Substitutions in a nanobody against a RelE family toxin

The starting design is a 113-residue nanobody (VHH) modelled against a RelE family toxin from a type II toxin-antitoxin system of Burkholderiales. Nothing here is measured; all structures and outcomes are computed.

Target sequence: MELQFDITRRFEKDMDRLSKDDQRRIAVSIDKYAAGFDVDRGDSTHHIYQPHMPPLPEGFDSSLYVLRATQQIRVILTIENDPLFDRKLVTLIRVVKHDLLDRAFNSIVESLYQQLRSGGQGNG

Starting binder: EVQLVESGGGVVQPGGSLRLSCVASRIDYDIFFMAWYRQTPGNQRDWLATITLGGITSYADSVKGRFTVSRDNAKNTVYLQMNSLRPEDTALYYCRDLFSGYWGQGTLVTVSS

The two are predicted to dock like this:
């Protein structure tokens, strides 16, 4: 299974505000804990876990994870298997301080719910 | 401001080898996660290979076994070794810094009899 990365524009902006030392610590942590993470086993660890979240609409599974990159820094990401191409896709969404994690995570979840509710309607 | 600079492209016969390099324009800029892509006229850029800071590598099926991505952190440089080249490998080759989203300008590889 091959590993592919993607990033969001918000992740780019979050990273731009961090020191080079923190950027390196985040890169080391992603390499150590996220790149090899087996979503099929799904076990949370101290470093990478799925936060509790409201039930998703029928037919959707949560692919959202949180990585404890440092004591103070959290990375919000998705980790998905792509069965079409036999790849693991890691999408880096946000980098936040730990005390802002719940707000950032809930904002992502609410955006997902809004997209799912409106996803079938193209005309107003 | 950072630019990624690819080099090492050229003309080679089928079955030949080339080694591409990717380096940031600033010595103090670290390339943490990097990927190689290629593009033929009229098509989207195709992902080829990824290398992480710790050296975990991955490859597209079309190049697995023939291409090897590597890095030299002391030189802040990432490489793509291309062996057993085929005419269909003719393309413009790009590196991309996955943390910043920056692309290089590309280096042309032509595999021709």
């Amino acid at each position: 299974m091959e590993l592919q990365f993607d990033i969001t524009r918000r992740f780019e902006k979050d990273m731009d505000r961090l020191s080079k030392d923190d950027q390196r610590r985040i890169a080391v942590s992603i390499d150590k804990y996220a790149a090899g993470f087996d979503v099929d086993r799904g076990d949370s660890t101290h470093h990478i876990y799925q936060p509790h979240m409201p039930p998703l609409p029928e037919g959707f599974d949560s692919s959202l994870y949180v990585l404890r990159a440092t004591q103070q820094i959290r990375v919000i990401l998705t980790i998905e298997n792509d069965p079409l191409f036999d790849r693991k896709l890691v999408t880096l969404i946000r980098v936040v301080k730990h005390d802002l994690l719940d707000r950032a995570f809930n904002s992502i979840v609410e955006s997902l719910y809004q997209q799912l509710r409106s996803g079938g309607q193209g005309n107003g | 401001e950072v630019q990624l600079v690819e080099s090492g492209g050229g003309v080679v016969q089928p079955g030949g080898s080339l080694r591409l390099s990717c380096v940031a324009s600033r010595i103090d800029y670290d390339i943490f996660f990097m990927a190689w892509y290629r593009q033929t006229p009229g098509n989207q850029r195709d992902w080829l290979a990824t290398i992480t800071l710790g050296g975990i590598t991955s490859y597209a099926d079309s190049v697995k076994g023939r291409f090897t991505v590597s890095r030299d952190n002391a030189k802040n440089t990432v490489y793509l070794q291309m062996n057993s080249l085929r005419p269909e490998d003719t393309a413009l080759y790009y590196c991309r810094d996955l943390f910043s989203g920056y692309w290089g300008q590309g280096t042309l590889v032509t595999v021709s009899s």

Numbering is sequential along each chain, with no antibody scheme applied. The binder lies across the target's N-terminal strand and neighbouring helices. Its Phe33, Leu98 and Phe99 cover a nonpolar patch formed by target Phe5, Met15, Ala27 and Ile30. In CDR2, Thr52 and Gly54 hydrogen-bond to target Asp31, while Ser58 and Tyr59 meet the strand at Leu3 and Glu2. Binder Asp30 and Lys64 form salt bridges with target Arg24 and Glu2, respectively. Each step modifies the best design so far, called the incumbent.

The opening step is Gly101Ala in CDR3, and the resulting complex is predicted to be looser than the starting one. The glycine only grazes target Ile7 and Glu12. The alanine variant has no reliable placement, so contacts cannot explain the cost of a methyl group. The starting design stays.

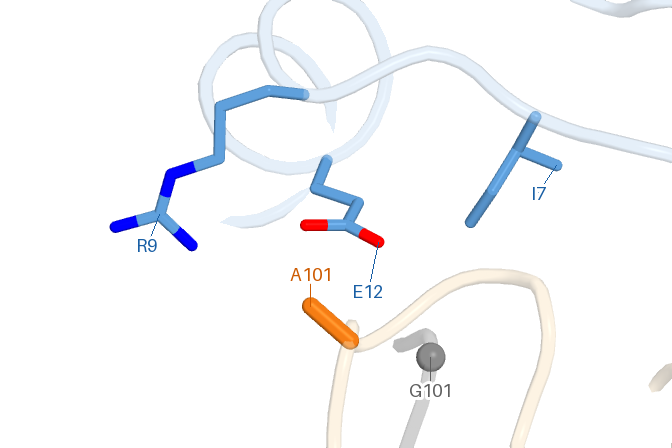
Gly101Ala beside target Ile7, Arg9 and Glu12, with the old side chain gray, the new one orange and target residues blue. Each close-up shows one of several predicted models, with close polar atoms joined by dashes; the text goes by what most predictions agree on, which may be fewer bonds.

Relative to the incumbent, Ser100His in CDR3 strengthens the predicted association. The serine has only glancing contact with target Ile7 and Glu12, whereas histidine hydrogen-bonds to target Gln23. The longer polar side chain plausibly reaches a partner that serine cannot. His100 is carried forward.

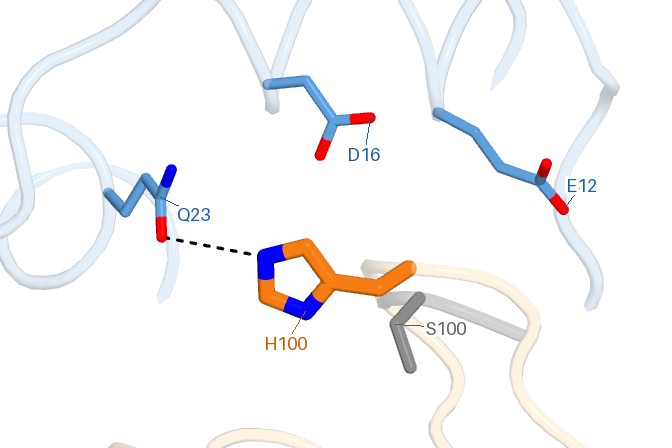
Ser100His with target Glu12, Asp16 and Gln23.

If the binder next acquires Gly101Tyr, the complex is expected to be more stable. Where glycine offered almost nothing, tyrosine lies against target Ile7, Thr8, Arg9 and Glu12, and its backbone hydrogen-bonds to Glu12. Binder Tyr37 and Thr50 gain hydrogen bonds to the target backbone at Phe5 and Leu3, respectively, and Trp47 meets Leu3, although His100 loses its bond to Gln23. The broad ring may seat the whole binder better along the strand. Tyr101 is kept.

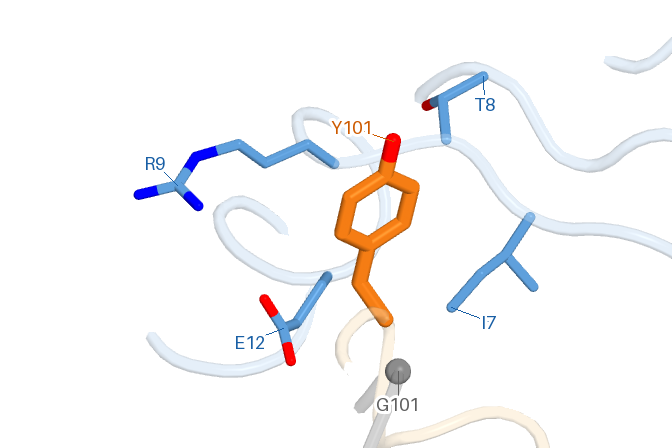
Gly101Tyr with target Ile7, Thr8, Arg9 and Glu12.

In the Tyr59Asp variant, the binder's modelled hold is weaker. This CDR2 position loses its backbone hydrogen bond to target Glu2. Binder Asp61 takes up such a bond but brings its negative charge close to the glutamate, and Tyr37 lets go of target Phe5. More acid probably suits this acidic end of the strand poorly. Tyr59 remains.

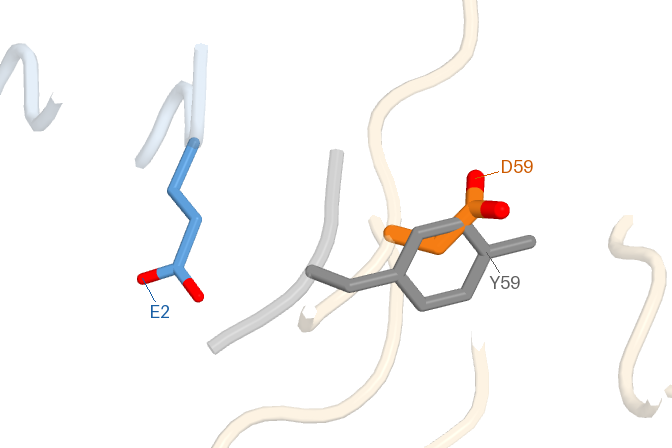
Tyr59Asp beside target Glu2.

The complex with a binder bearing Phe32Tyr, His100Ser and Tyr101Gly is predicted to be far looser than with the incumbent. No dependable pose emerges, and the set is dropped. Phe32 in CDR1 had rested on target Arg24 and Ala27. The other two substitutions undo the earlier gains, including the Tyr101 packing, so the added hydroxyl cannot take all the blame.

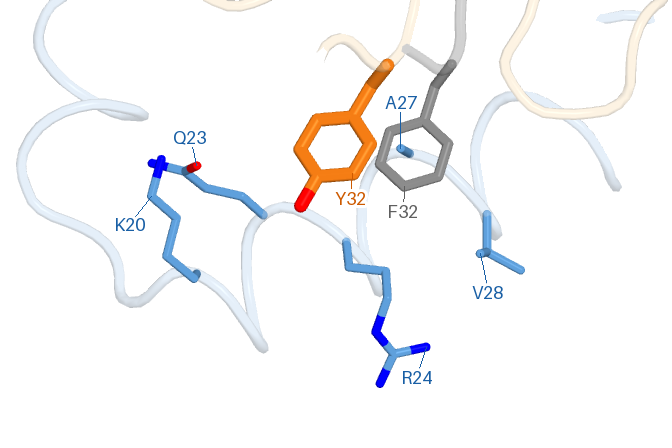
Phe32Tyr with target Lys20, Gln23, Arg24, Ala27 and Val28.

Together, Gly54Asp, Arg96Asn and Tyr101Leu greatly weaken the computed association. The variant cannot be placed with confidence and is discarded. It puts an acid near target Asp31, removes the salt bridge from CDR3 Arg96 to target Asp6, and gives up the ring at 101. Any of these could contribute.

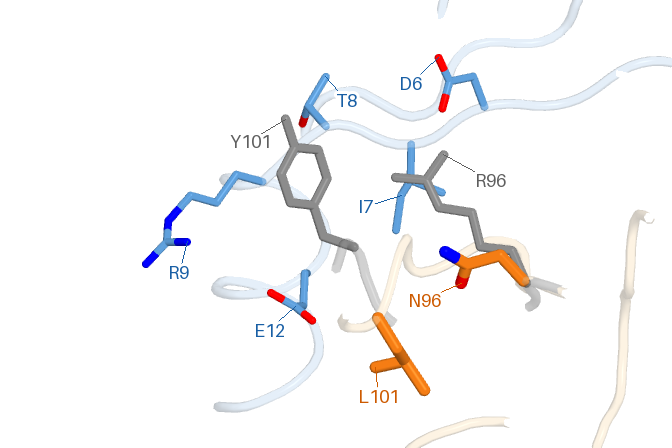
Tyr101Leu and Arg96Asn laid onto the earlier design's pose, with target Asp6, Ile7, Thr8, Arg9 and Glu12.

With Ser58Leu in CDR2, the complex is expected to be much less stable. The serine fits against target Glu2 and Leu3 and hydrogen-bonds to the Leu3 backbone. Leucine, which yields no trustworthy pose, lacks the hydroxyl and may be too bulky so near the strand. Ser58 stays.

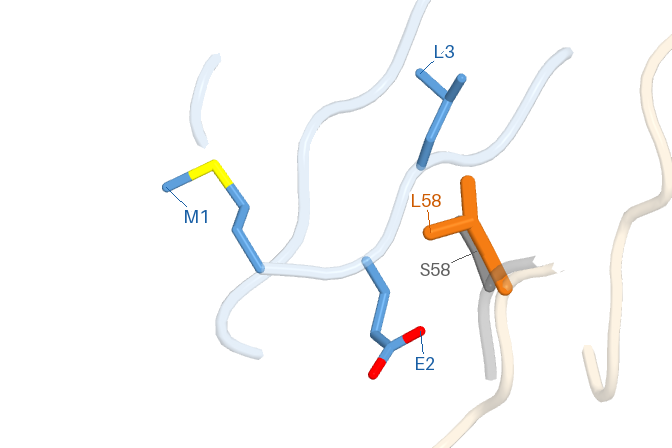
Ser58Leu with target Met1, Glu2 and Leu3.

In the variant combining Phe32Leu, Thr52Asp and Ser58Tyr, the predicted hold is far weaker. Its placement is uncertain. Leucine replaces the ring on target Arg24 and Ala27, aspartate puts a like charge where Thr52 bonded to target Asp31, and position 58 again grows bulky. The last two look unfavorable chemically, but none is isolated, and none is kept.

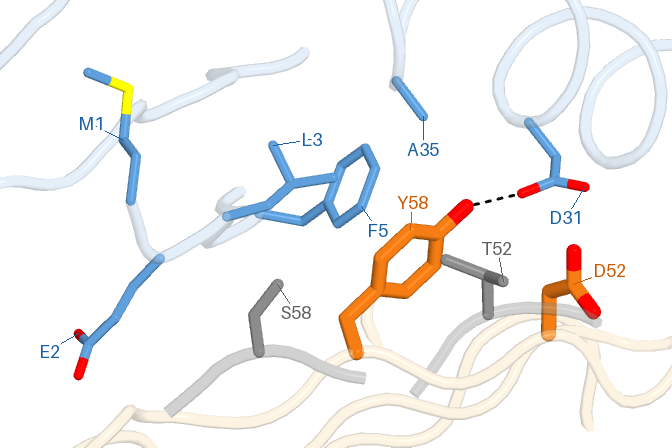
Ser58Tyr and Thr52Asp with target Met1, Glu2, Leu3, Phe5, Asp31 and Ala35.

A binder bearing Ala35Ile in CDR1 is predicted to form a far looser complex. The alanine already touches target Phe5, and the isoleucine variant finds no convincing pose. There is probably too little room for a branched side chain against that ring. The binder keeps Ala35.

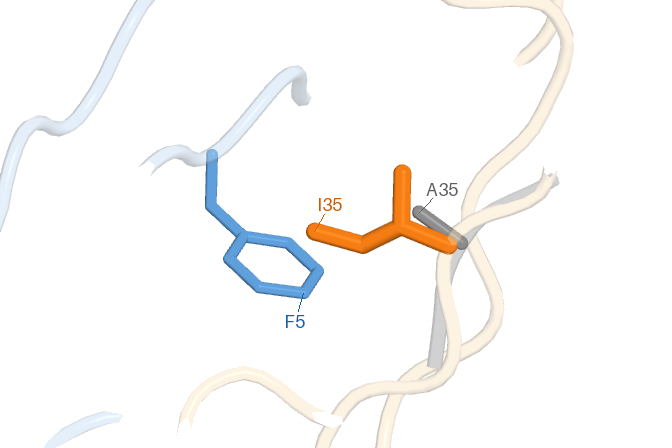
Ala35Ile laid onto the earlier design's pose, beside target Phe5.

Compared with the incumbent, Tyr101Asn weakens the modelled association. Asparagine touches and hydrogen-bonds to target Glu12 but gives up Ile7, Thr8 and Arg9. His100 regains target Gln23, while the strand contacts that arrived with tyrosine, through binder Tyr37, Trp47 and Thr50, disappear. Polar bonding apparently cannot replace the ring's coverage, and Tyr101 stays.

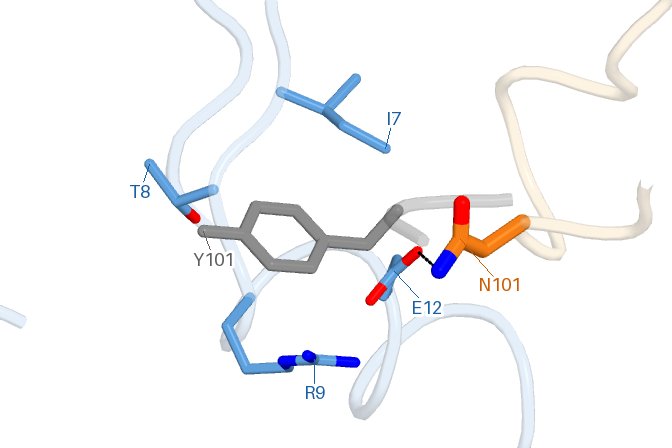
Tyr101Asn with target Ile7, Thr8, Arg9 and Glu12.

If the binder takes on Tyr59Phe, Arg96His and Tyr102Met, the complex is expected to be far less stable. No reliable pose results, and the incumbent stands. Tyr59 bonded to target Glu2 through its backbone, which phenylalanine could also do. Likelier costs are the Arg96 salt bridge to target Asp6 and the packing and hydrogen bond of CDR3 Tyr102 with target Arg9, though these cannot be separated.

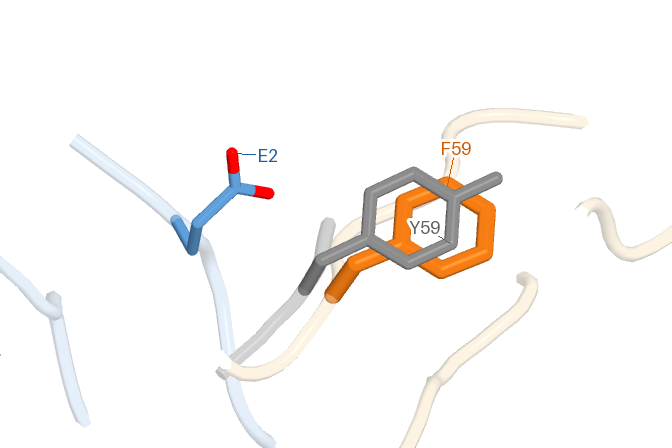
Tyr59Phe beside target Glu2.

In the Phe99Arg variant, the computed hold is weaker. Phenylalanine lay against target Met15 and Gln23; arginine keeps Met15 and hydrogen-bonds to Gln23. The losses are distant: binder Tyr59 and Lys64 lose contacts with target Glu2, Trp47 leaves target Arg87, and Asp61 nears Glu2's like charge. The long side chain may shift the binder's seating. Arginine is not adopted.

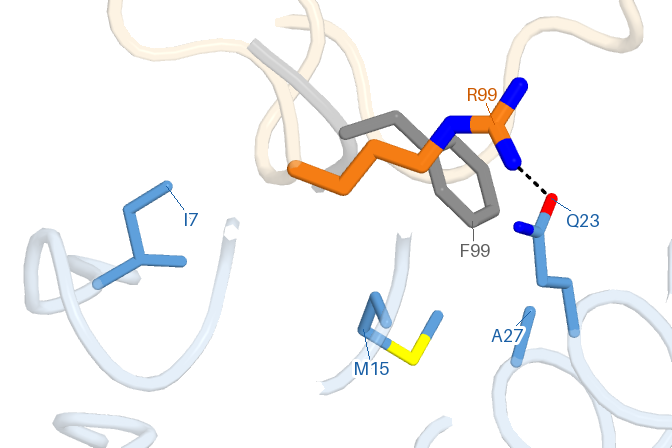
Phe99Arg with target Ile7, Met15, Gln23 and Ala27.

The complex with a binder bearing Tyr101Ile is predicted to be far looser than with the incumbent. Isoleucine retains target Ile7, Arg9 and Glu12, including the backbone hydrogen bond, but misses Thr8, and binder Tyr102 stops packing against Arg9. These modest changes do not explain so large a drop. Tyr101 is retained.

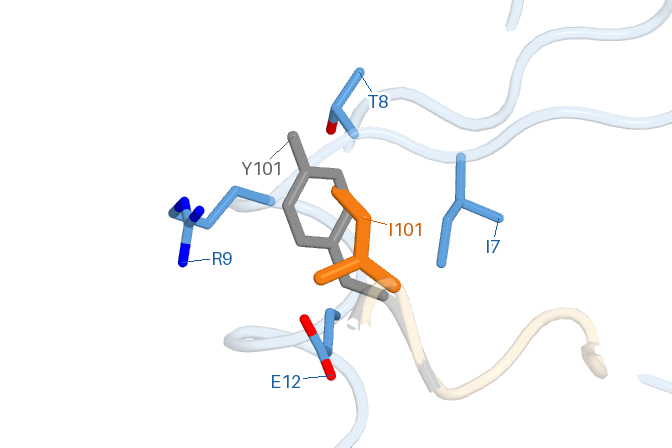
Tyr101Ile with target Ile7, Thr8, Arg9 and Glu12.

Applied together, Phe32Leu, Leu53Ile and Phe99Asn strengthen the predicted association. Position 32 trades target Arg24 for Gln23 while keeping Ala27. In CDR2, Ile53 extends its contact from target Val28 to Arg24 and Ala27 as well. Asn99 keeps target Met15 and exchanges Gln23 packing for a hydrogen bond to Asp16, and binder Leu98 gains target Ile30. The fit against the helices seems closer, although no single substitution can be credited. All three are carried forward.

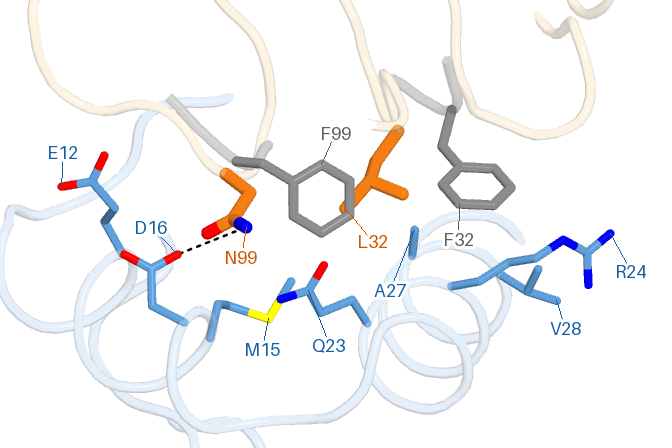
Phe99Asn and Phe32Leu with target Glu12, Met15, Asp16, Gln23, Arg24, Ala27 and Val28.

With Phe33Asp in CDR1, the complex is expected to be much less stable. The ring covered target Phe5, Ala27, Ile30 and Asp31, and the variant has no credible placement. Aspartate would strip away that packing and put a charge on a nonpolar patch, next to another acid. Phe33 stays.

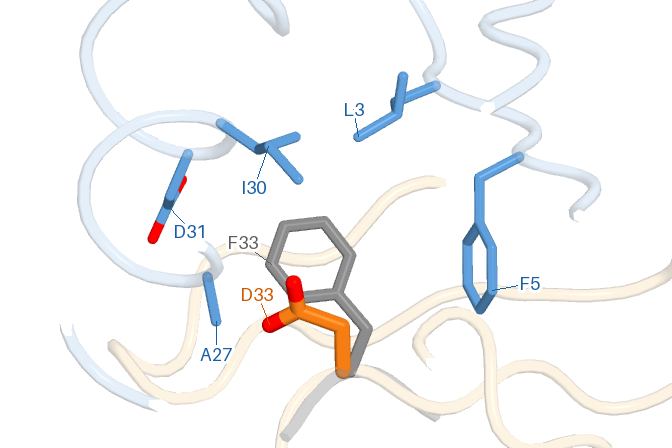
Phe33Asp laid onto the earlier design's pose, with target Leu3, Phe5, Ala27, Ile30 and Asp31.

In the variant with Ile53Leu, Asn99Phe and His100Ser, the modelled hold is far weaker. These reversions leave no dependable pose and are dropped. They remove the isoleucine spanning target Arg24, Ala27 and Val28, the asparagine bonded to target Asp16, and a histidine that by now only brushes target Ile7 and Glu12. Leu32 and Tyr101 appear insufficient without them.

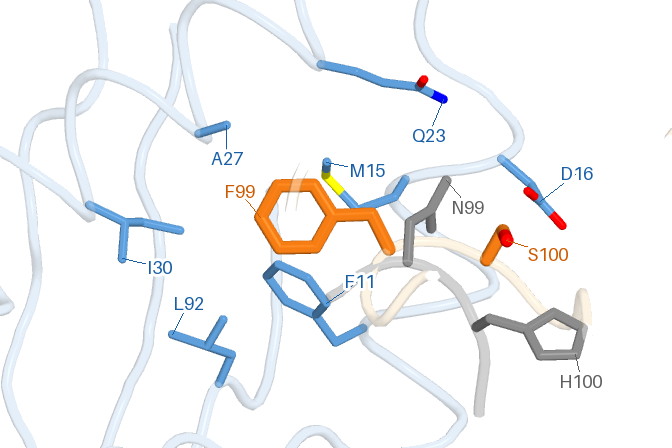
Asn99Phe and His100Ser with target Phe11, Met15, Asp16, Gln23, Ala27, Ile30 and Leu92.

The best design overall carries Phe32Leu, Leu53Ile, Phe99Asn, Ser100His and Gly101Tyr. It is predicted to bind far better than the start, with a confidently modelled interface.

Final binder: EVQLVESGGGVVQPGGSLRLSCVASRIDYDILFMAWYRQTPGNQRDWLATITIGGITSYADSVKGRFTVSRDNAKNTVYLQMNSLRPEDTALYYCRDLNHYYWGQGTLVTVSS

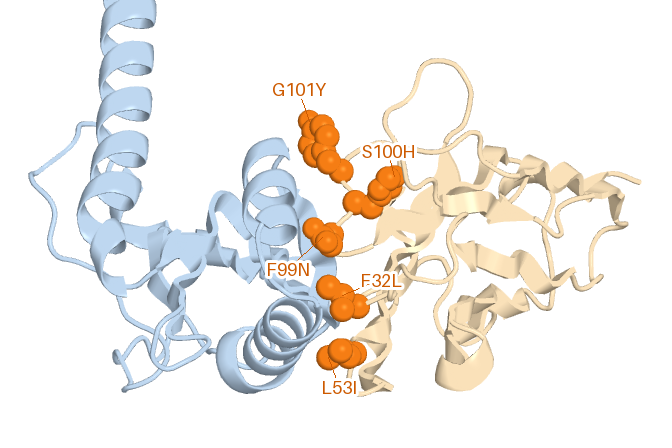
The whole final complex, with the target pale blue, the binder pale orange and side chains that differ from the start as orange spheres.

The predictions favor a binder that covers the nonpolar patch around target Phe5, Ala27 and Ile30 with aromatic Phe33, aliphatic Leu98 and a small Ala35. Along the target's strand, they favor hydrogen bonds from binder Tyr37, Thr50, Tyr59 and a compact Ser58. At binder position 101, tyrosine spanning target Ile7 to Glu12 does best among the residues tried. Against the helices, Leu32, Ile53 and Asn99 are favored as a group, alongside His100, whose lasting role the contacts leave unclear.

The favored design also pairs binder Arg96 with target Asp6, Tyr102 with Arg9 and neutral Thr52 with Asp31, though these were changed only in combinations. The predictions argue against acids at binder positions 33 and 59, added bulk at 35 and 58, arginine at 99, and giving up the ring at 101.